The surface this binder covers is part helix and part loop, with methionines set among charged and polar side chains. It belongs to an ABM domain-containing protein from a Gammaproteobacteria bacterium, and the binder is a 113-residue nanobody.

Target sequence: MSEKVIEMATIKLLPGKTEQDLLQASEKFQQDFVNGLKGFISRELVHVKDNEYADIVHWQSMEDAKAVLTQEMSSDACMGFFSLMEMDKENPEAGVTHFKSLALYEAGHS

Starting nanobody: EVQLVESGGGVVQPGGSLRLSCVASRIDFERYNFAWYRQTPGNQRDWLATILSNGRIGYADSVKGRFTVSRDNAKNTVYLQMNSLRPEDTALYYCRDFHDNYWGQGTLVTVSS

This is the structural model for those sequences.
Amino acid sequence: MSEKVIEMATIKLLPGKTEQDLLQASEKFQQDFVNGLKGFISRELVHVKDNEYADIVHWQSMEDAKAVLTQEMSSDACMGFFSLMEMDKENPEAGVTHFKSLALYEAGHS
Amino acid sequence: EVQLVESGGGVVQPGGSLRLSCVASRIDFERYNFAWYRQTPGNQRDWLATILSNGRIGYADSVKGRFTVSRDNAKNTVYLQMNSLRPEDTALYYCRDFHDNYWGQGTLVTVSS
Repeated sequence: MSEKVIEMATIKLLPGKTEQDLLQASEKFQQDFVNGLKGFISRELVHVKDNEYADIVHWQSMEDAKAVLTQEMSSDACMGFFSLMEMDKENPEAGVTHFKSLALYEAGHS
Repeated sequence: EVQLVESGGGVVQPGGSLRLSCVASRIDFERYNFAWYRQTPGNQRDWLATILSNGRIGYADSVKGRFTVSRDNAKNTVYLQMNSLRPEDTALYYCRDFHDNYWGQGTLVTVSS
């Protein structure tokens, strides 16, 4: 029915912030904000290199992924998570990419 | 240590305007996200507006269209312009930084005839 969407949000930690800080804020973000979002499927926070990370989120639809923007500014957990990372002043949408999910292959006995 | 100092509060008649300032020190101000809250006695602090380091802004429905948040990175200052003030806007107004989770001391706004 709806096309599933994968969101990848890149994260560059601010000076003085640690992976442990990120993990703690990520847990609050999940509990207090993400779990309540319509269409949320799954989320994985990954380490890329050095102080760079990525948040990979699966959504039921693009509409669900985009609806998040209307709720972010009033959420303490969302702001606590965002405040650990650098933001692009000239392109506020930089670092977030959405992909149409075509096929998912999971490990099994094959 | 981060310090946030609010100012600009005072007594004003209904329909009036005030501009609050929040001066931040000892931080890399340009990278910080800030918000304004207010508090009346016996209640929790109410979120009013957020301004991100990338310029994104959000407002609570109760103040949308009447309050404007802005920032001046050269002066390390966040502003809250409050127009069309009402008696229910009477409160202690706080700024907050989300990076180190510091709050200012607050500045009192009284709206009364």

All structures and binding outcomes here are computed, not measured. Residues are numbered sequentially along each chain, without an antibody numbering scheme. Mutations are always in the binder. Each variant is built from and compared with the working design, the best so far.

## Variant 1: R31I

Binder R31, in CDR1, forms a salt bridge with target E86. What would you expect R31I to do to the strength of binding?

It is predicted to strengthen it, and R31I enters the working design. Isoleucine gives up the salt bridge and rests against target L14. A nonpolar contact may be worth more here than a charge pair competing with water.

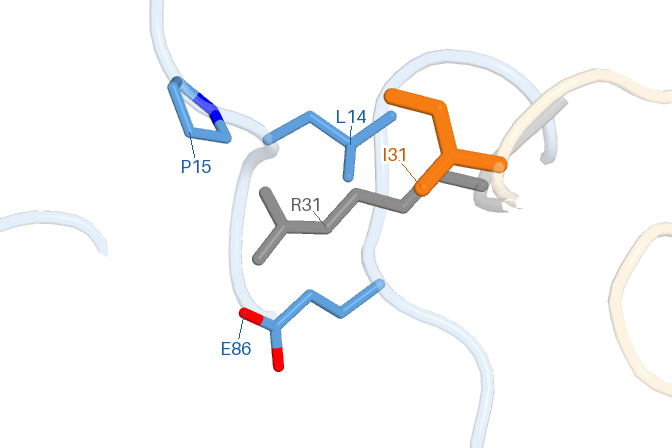
R31I with target L14, P15 and E86, showing the old side chain in gray, the new one in orange and target residues in blue. Each close-up shows one of several predicted models, with close polar atoms joined by dashes; the discussion ignores those that don't recur across predictions.

## Variant 2: N54L

Binder N54, in CDR2, lies against target M87. Does N54L improve affinity?

No, predicted affinity drops sharply, and the variant is set aside. The binder cannot be placed reliably on the target. Leucine might seem a natural partner for methionine, but this position may need asparagine's polar amide.

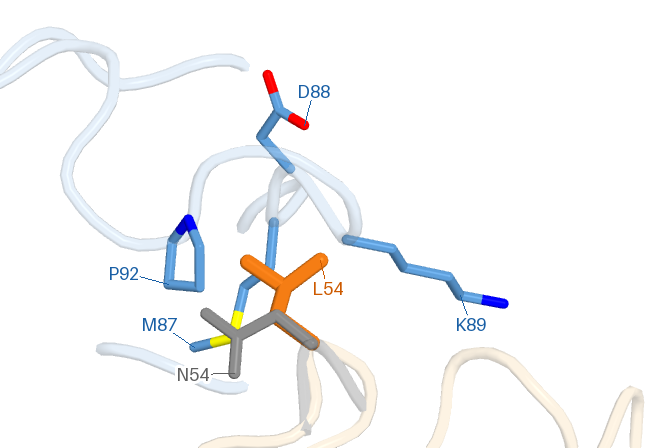
N54L laid onto the earlier design's pose, with target M87, D88, K89 and P92.

## Variant 3: I31L

Binder I31 touches target L14. Would I31L tighten or loosen the grip?

Loosen it, according to the prediction, so I31 stays. Leucine also reaches L14, and the contacts do not explain the difference. Isoleucine's branching nearer the backbone may fit better.

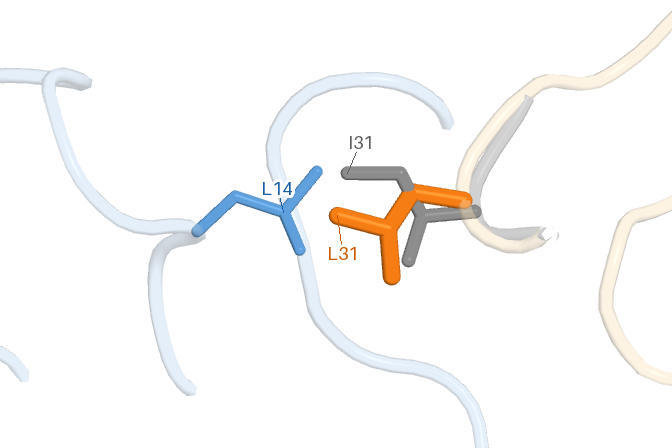
I31L with target L14.

## Variant 4: L52F

Binder L52, in CDR2, nestles among target M73, M79 and M87. How would you expect L52F to affect binding?

It is predicted to weaken it greatly and is not kept. No dependable binding arrangement emerges. A broad, rigid ring probably fits poorly among the three methionines.

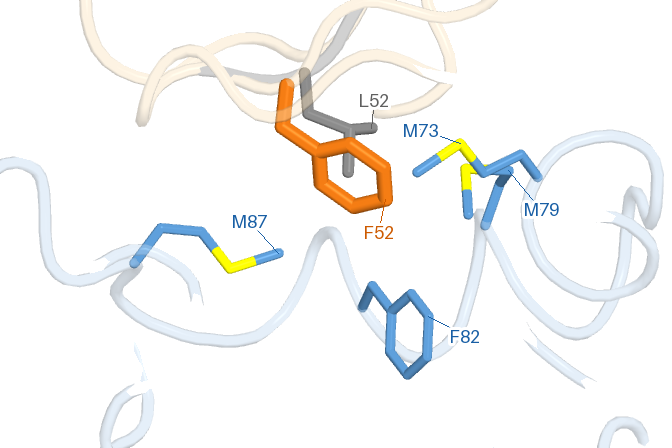
L52F with target M73, M79, F82 and M87.

## Variant 5: N54M

Binder N54 contacts target M87. Does N54M raise affinity?

No, computed affinity falls steeply, and N54 stays. The binder's placement is again uncertain. Even a flexible nonpolar chain seems a poor substitute for the small amide.

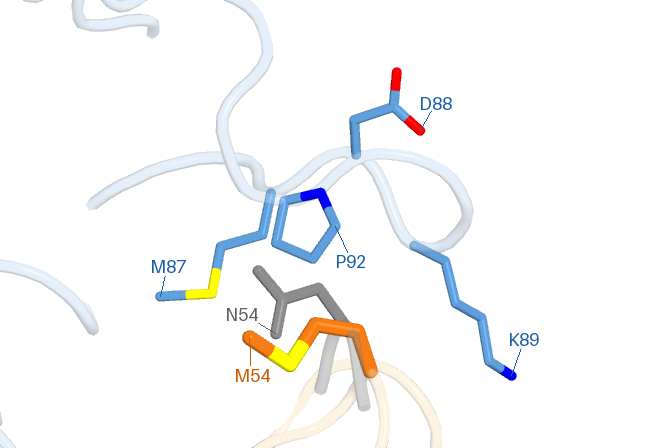
N54M with target M87, D88, K89 and P92.

## Variant 6: L52M

Binder L52 meets target M73, M79 and M87. Would L52M make the grip tighter or looser?

Tighter, in the model, and L52M joins R31I in the working design. Methionine keeps all three partners and adds target F82, while binder N33 and T50 gain contact with target M79. A slender, flexible chain can probably thread into a space that phenylalanine cannot use.

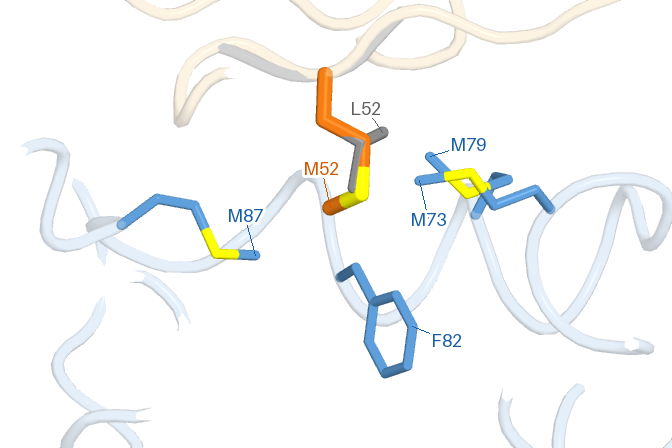
L52M with target M73, M79, F82 and M87.

## Variant 7: R56I

Binder R56, in CDR2, makes a salt bridge with target E72 and leans on target M73 and P92. What should R56I do to binding?

It is predicted to weaken it severely, so R56 remains. Isoleucine preserves both nonpolar contacts but cannot pair with E72, which points to the salt bridge as the important loss.

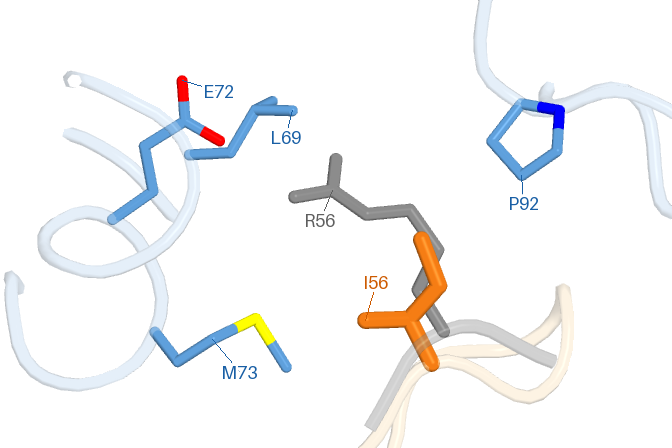
R56I with target L69, E72, M73 and P92.

## Variant 8: G58L/F98V

Binder G58, in CDR2, only grazes target M73, while binder F98, in CDR3, sits against target M79. Does G58L/F98V improve affinity?

No, modelled affinity is far lower, and neither mutation is kept. The complex has no trustworthy arrangement. Leucine may crowd position 58, or valine may leave M79 uncovered; this pair cannot separate the two effects.

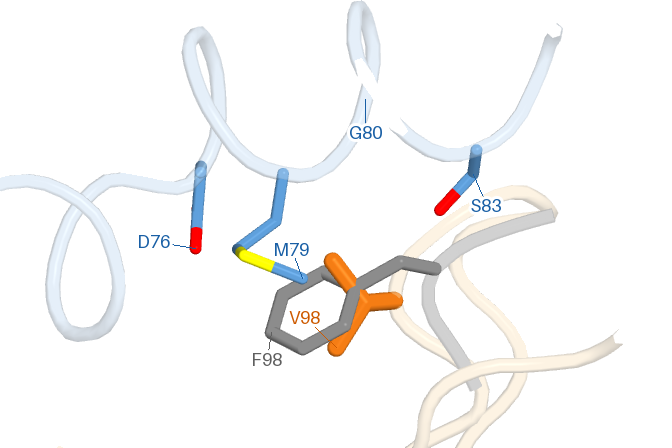
F98V, with the variant laid onto the earlier design's pose, beside target D76, M79, G80 and S83.

## Variant 9: H99N

Binder H99, in CDR3, touches target S83 and hydrogen-bonds to its backbone. Would H99N tighten or loosen the grip?

Neither, by the prediction, so the working design keeps H99. Asparagine makes the same contact and backbone hydrogen bond, suggesting that an amide can do the job of the histidine ring.

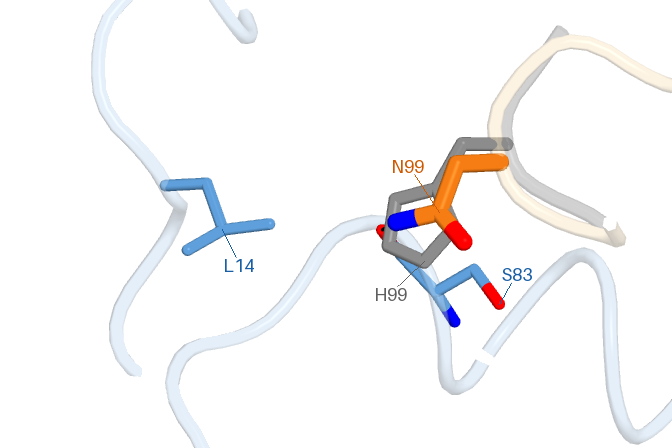
H99N with target L14 and S83.

## Variant 10: N54F

Binder N54 rests on target M87. What would you expect from N54F?

Much weaker predicted binding, and the mutation is dropped. The model cannot settle where the binder sits. Like leucine and methionine, phenylalanine removes the amide, and it adds considerable bulk.

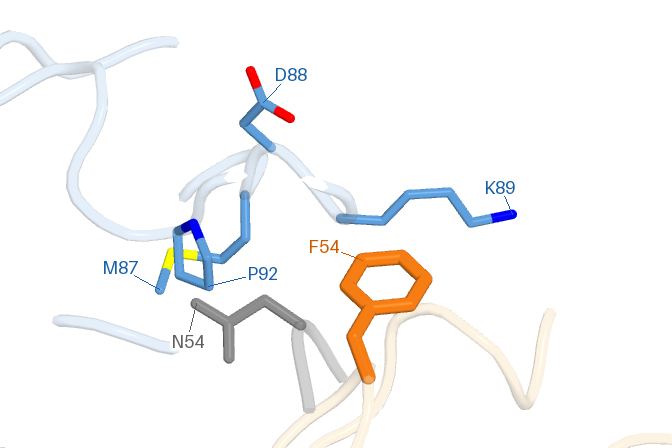
N54F with target M87, D88, K89 and P92.

## Variant 11: N54M with M52 present

Binder N54 still meets target M87, but the working design has gained M52 since N54M was first tried. Does N54M improve affinity in this setting?

No, predicted affinity again plunges, and N54 is retained. The placement is unreliable here too, so the difficulty seems independent of whether position 52 holds leucine or methionine.

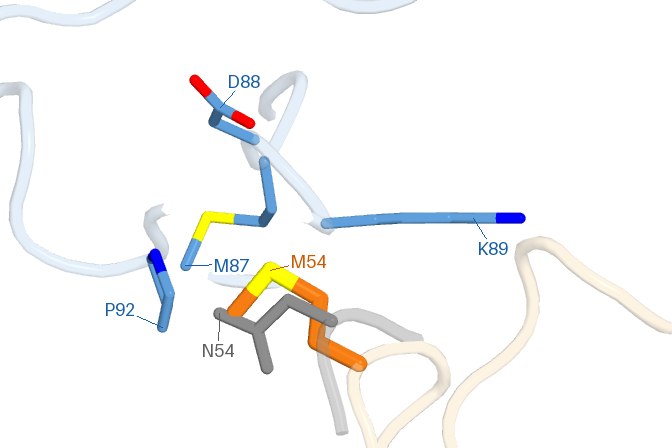
N54M with target M87, D88, K89 and P92.

## Variant 12: R56Y/I57K

Binder R56 pairs with target E72 and contacts target M73 and P92, while binder I57 just brushes M73. Would R56Y/I57K tighten or loosen the grip?

Loosen it greatly, the model predicts, and both mutations are discarded. No convincing complex forms. Tyrosine cannot make the salt bridge, and a positive charge one position along apparently does not compensate, though either mutation could contribute.

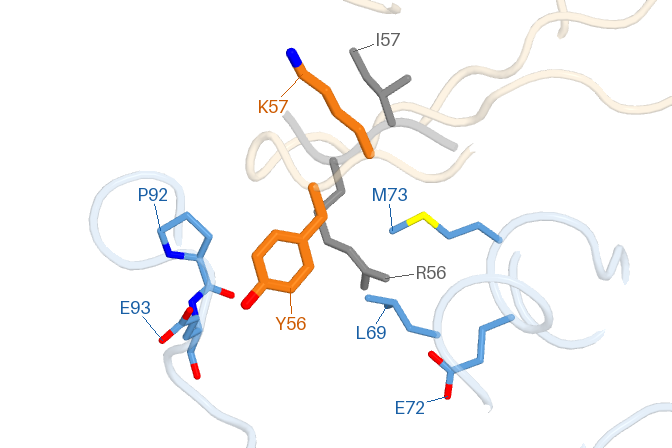
R56Y/I57K with target L69, E72, M73, P92 and E93.

## Variant 13: R56N

Binder R56 reaches target E72, M73 and P92. How should R56N affect the strength of binding?

It is predicted to reduce it sharply, so arginine stays. Asparagine holds on to M73 alone. Polarity by itself seems insufficient: the site probably wants arginine's reach and positive charge.

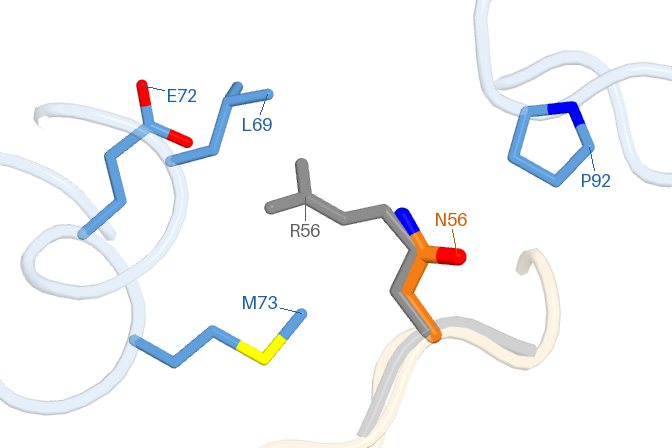
R56N with target L69, E72, M73 and P92.

## Variant 14: F98Y

Binder F98 covers target M79. Does F98Y improve affinity?

No, computed affinity is about steady, and F98 is retained. Tyrosine also lies on M79. The shared ring probably does the work, with the hydroxyl adding little.

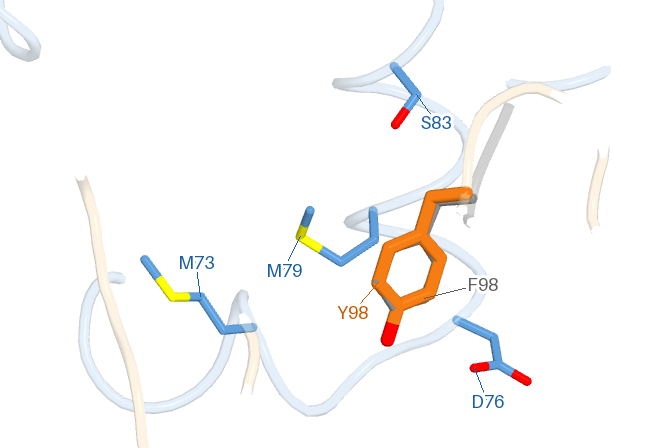
F98Y with target M73, D76, M79 and S83.

## Variant 15: N54D

Binder N54 sits against target M87. Would N54D strengthen or weaken the hold?

Weaken it greatly, as modelled, so it is not adopted. Aspartate touches target M87 and P92, and binder D100 gains a salt bridge with target K17, but binder M52 loses contact with M87.

Aspartate is nearly the size of asparagine, so bulk cannot explain every result at this position. A negative charge may be unwelcome near target D88. Taken together, the substitutions suggest a need for a small, neutral, polar side chain.

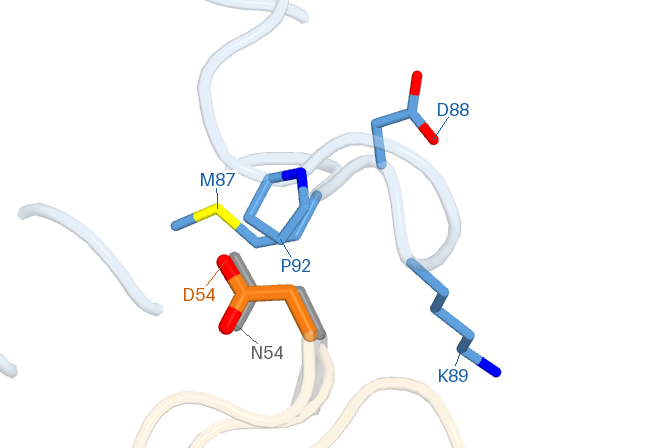
N54D with target M87, D88, K89 and P92.

## Variant 16: G58W

Binder G58 makes only glancing contact with target M73. What would you expect G58W to do?

Binding is predicted to be far weaker, and glycine stays. The binder's position becomes uncertain. There is probably no room for tryptophan, so a light contact need not signal a cavity to fill.

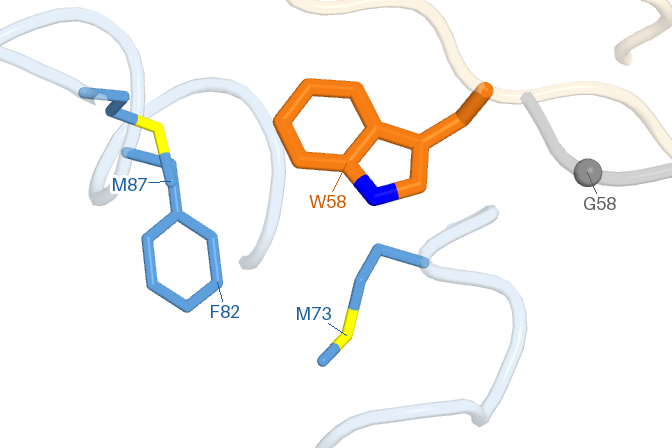
G58W with target M73, F82 and M87.

## Variant 17: I31L/N33A

In CDR1, binder I31 touches target L14, while binder N33 contacts target M79 and hydrogen-bonds to target S83. Does I31L/N33A increase affinity?

No, predicted affinity drops steeply, and neither mutation is carried forward. No reliable placement is found. I31L was already unfavorable alone, and alanine may add to the damage by giving up the hydrogen bond with little bulk to offer instead.

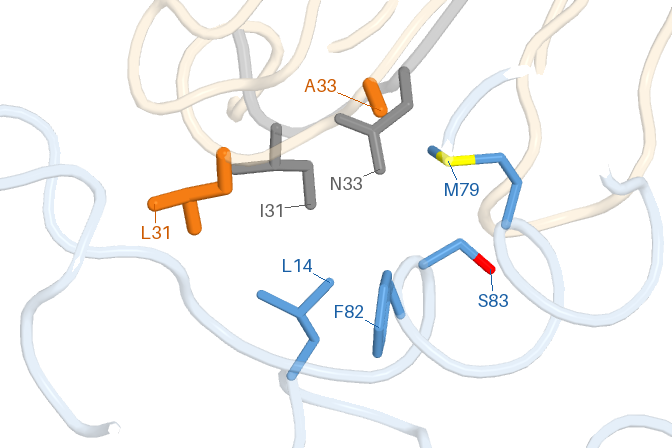
I31L/N33A with target L14, M79, F82 and S83.

## Variant 18: N33I/H99N

Binder N33 meets target M79 and hydrogen-bonds to target S83, while binder H99 touches S83 and bonds to its backbone. Would N33I/H99N tighten or loosen the grip?

Tighten it, by the prediction, and both mutations enter the working design. I33 trades the hydrogen bond for close contact with target M79, F82 and S83. N99 preserves histidine's interactions, and binder F98 gains contact with target D76.

Because H99N alone changed little, N33I is the likelier source of the gain, though it is never tested alone. Isoleucine probably covers this largely nonpolar patch better than asparagine.

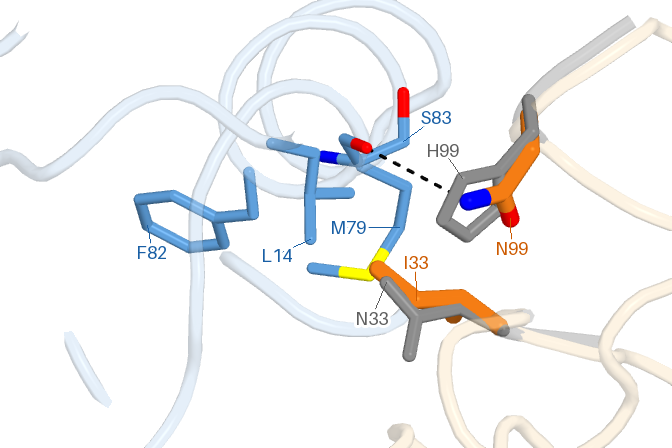
N33I/H99N with target L14, M79, F82 and S83.

## Variant 19: I57V/G58L

Binder I57 and G58 both skim target M73. What would you expect I57V/G58L to do to binding?

It is predicted to weaken it greatly, so the working design stands. V57 still only brushes M73, while L58 presses against it. Binder W47 loses its hydrogen bond to the M73 backbone, and binder R56 loses its salt bridge with target E72. Added bulk at 58 probably displaces these neighbors, consistent with G58W, although I57V may contribute.

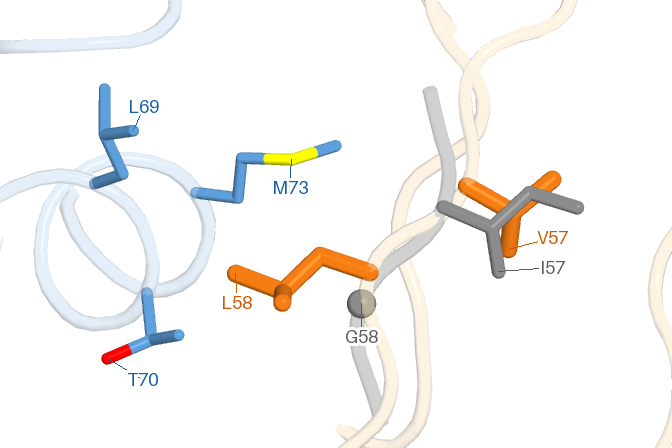
I57V/G58L with target L69, T70 and M73.

## What the target wants

The best design carries R31I/N33I/L52M/H99N. It is predicted to bind far better than the starting nanobody, and its interface is modelled with confidence.

Final nanobody: EVQLVESGGGVVQPGGSLRLSCVASRIDFEIYIFAWYRQTPGNQRDWLATIMSNGRIGYADSVKGRFTVSRDNAKNTVYLQMNSLRPEDTALYYCRDFNDNYWGQGTLVTVSS

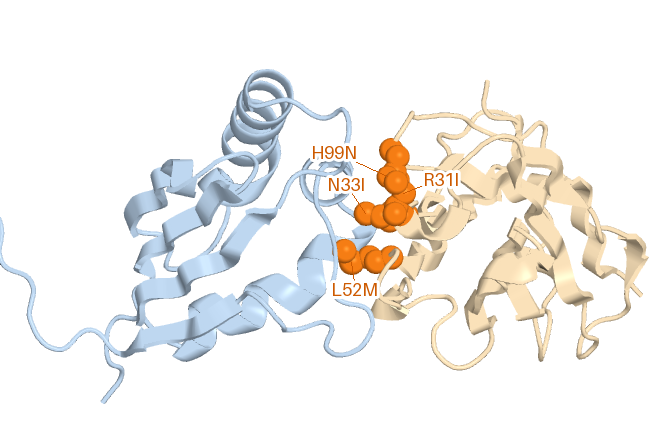
The whole final complex, with the target in pale blue, the binder in pale orange and side chains that differ from the start as orange spheres.

The predictions favor well-fitted nonpolar cover over target M73, M79, F82 and M87. On the binder, that means flexible methionine at 52, isoleucine at 33 and an aromatic ring, phenylalanine or tyrosine, at 98. Isoleucine at 31 is preferred against target L14.

Polar contacts surround this core. The models favor arginine at binder position 56 for target E72, neutral asparagine at 54 beside target M87 and P92, and either histidine or asparagine at 99 for the backbone of target S83. Other binder contacts are present but untested by mutation: E30 pairs with target K89, Y37 and R96 engage target D76, and W47 and T50 hydrogen-bond to the backbone of target M73.

In the binder, the predictions argue against leucine at 31, phenylalanine at 52, nonpolar or acidic replacements at 54, losing the arginine at 56, and putting a large side chain in place of glycine at 58.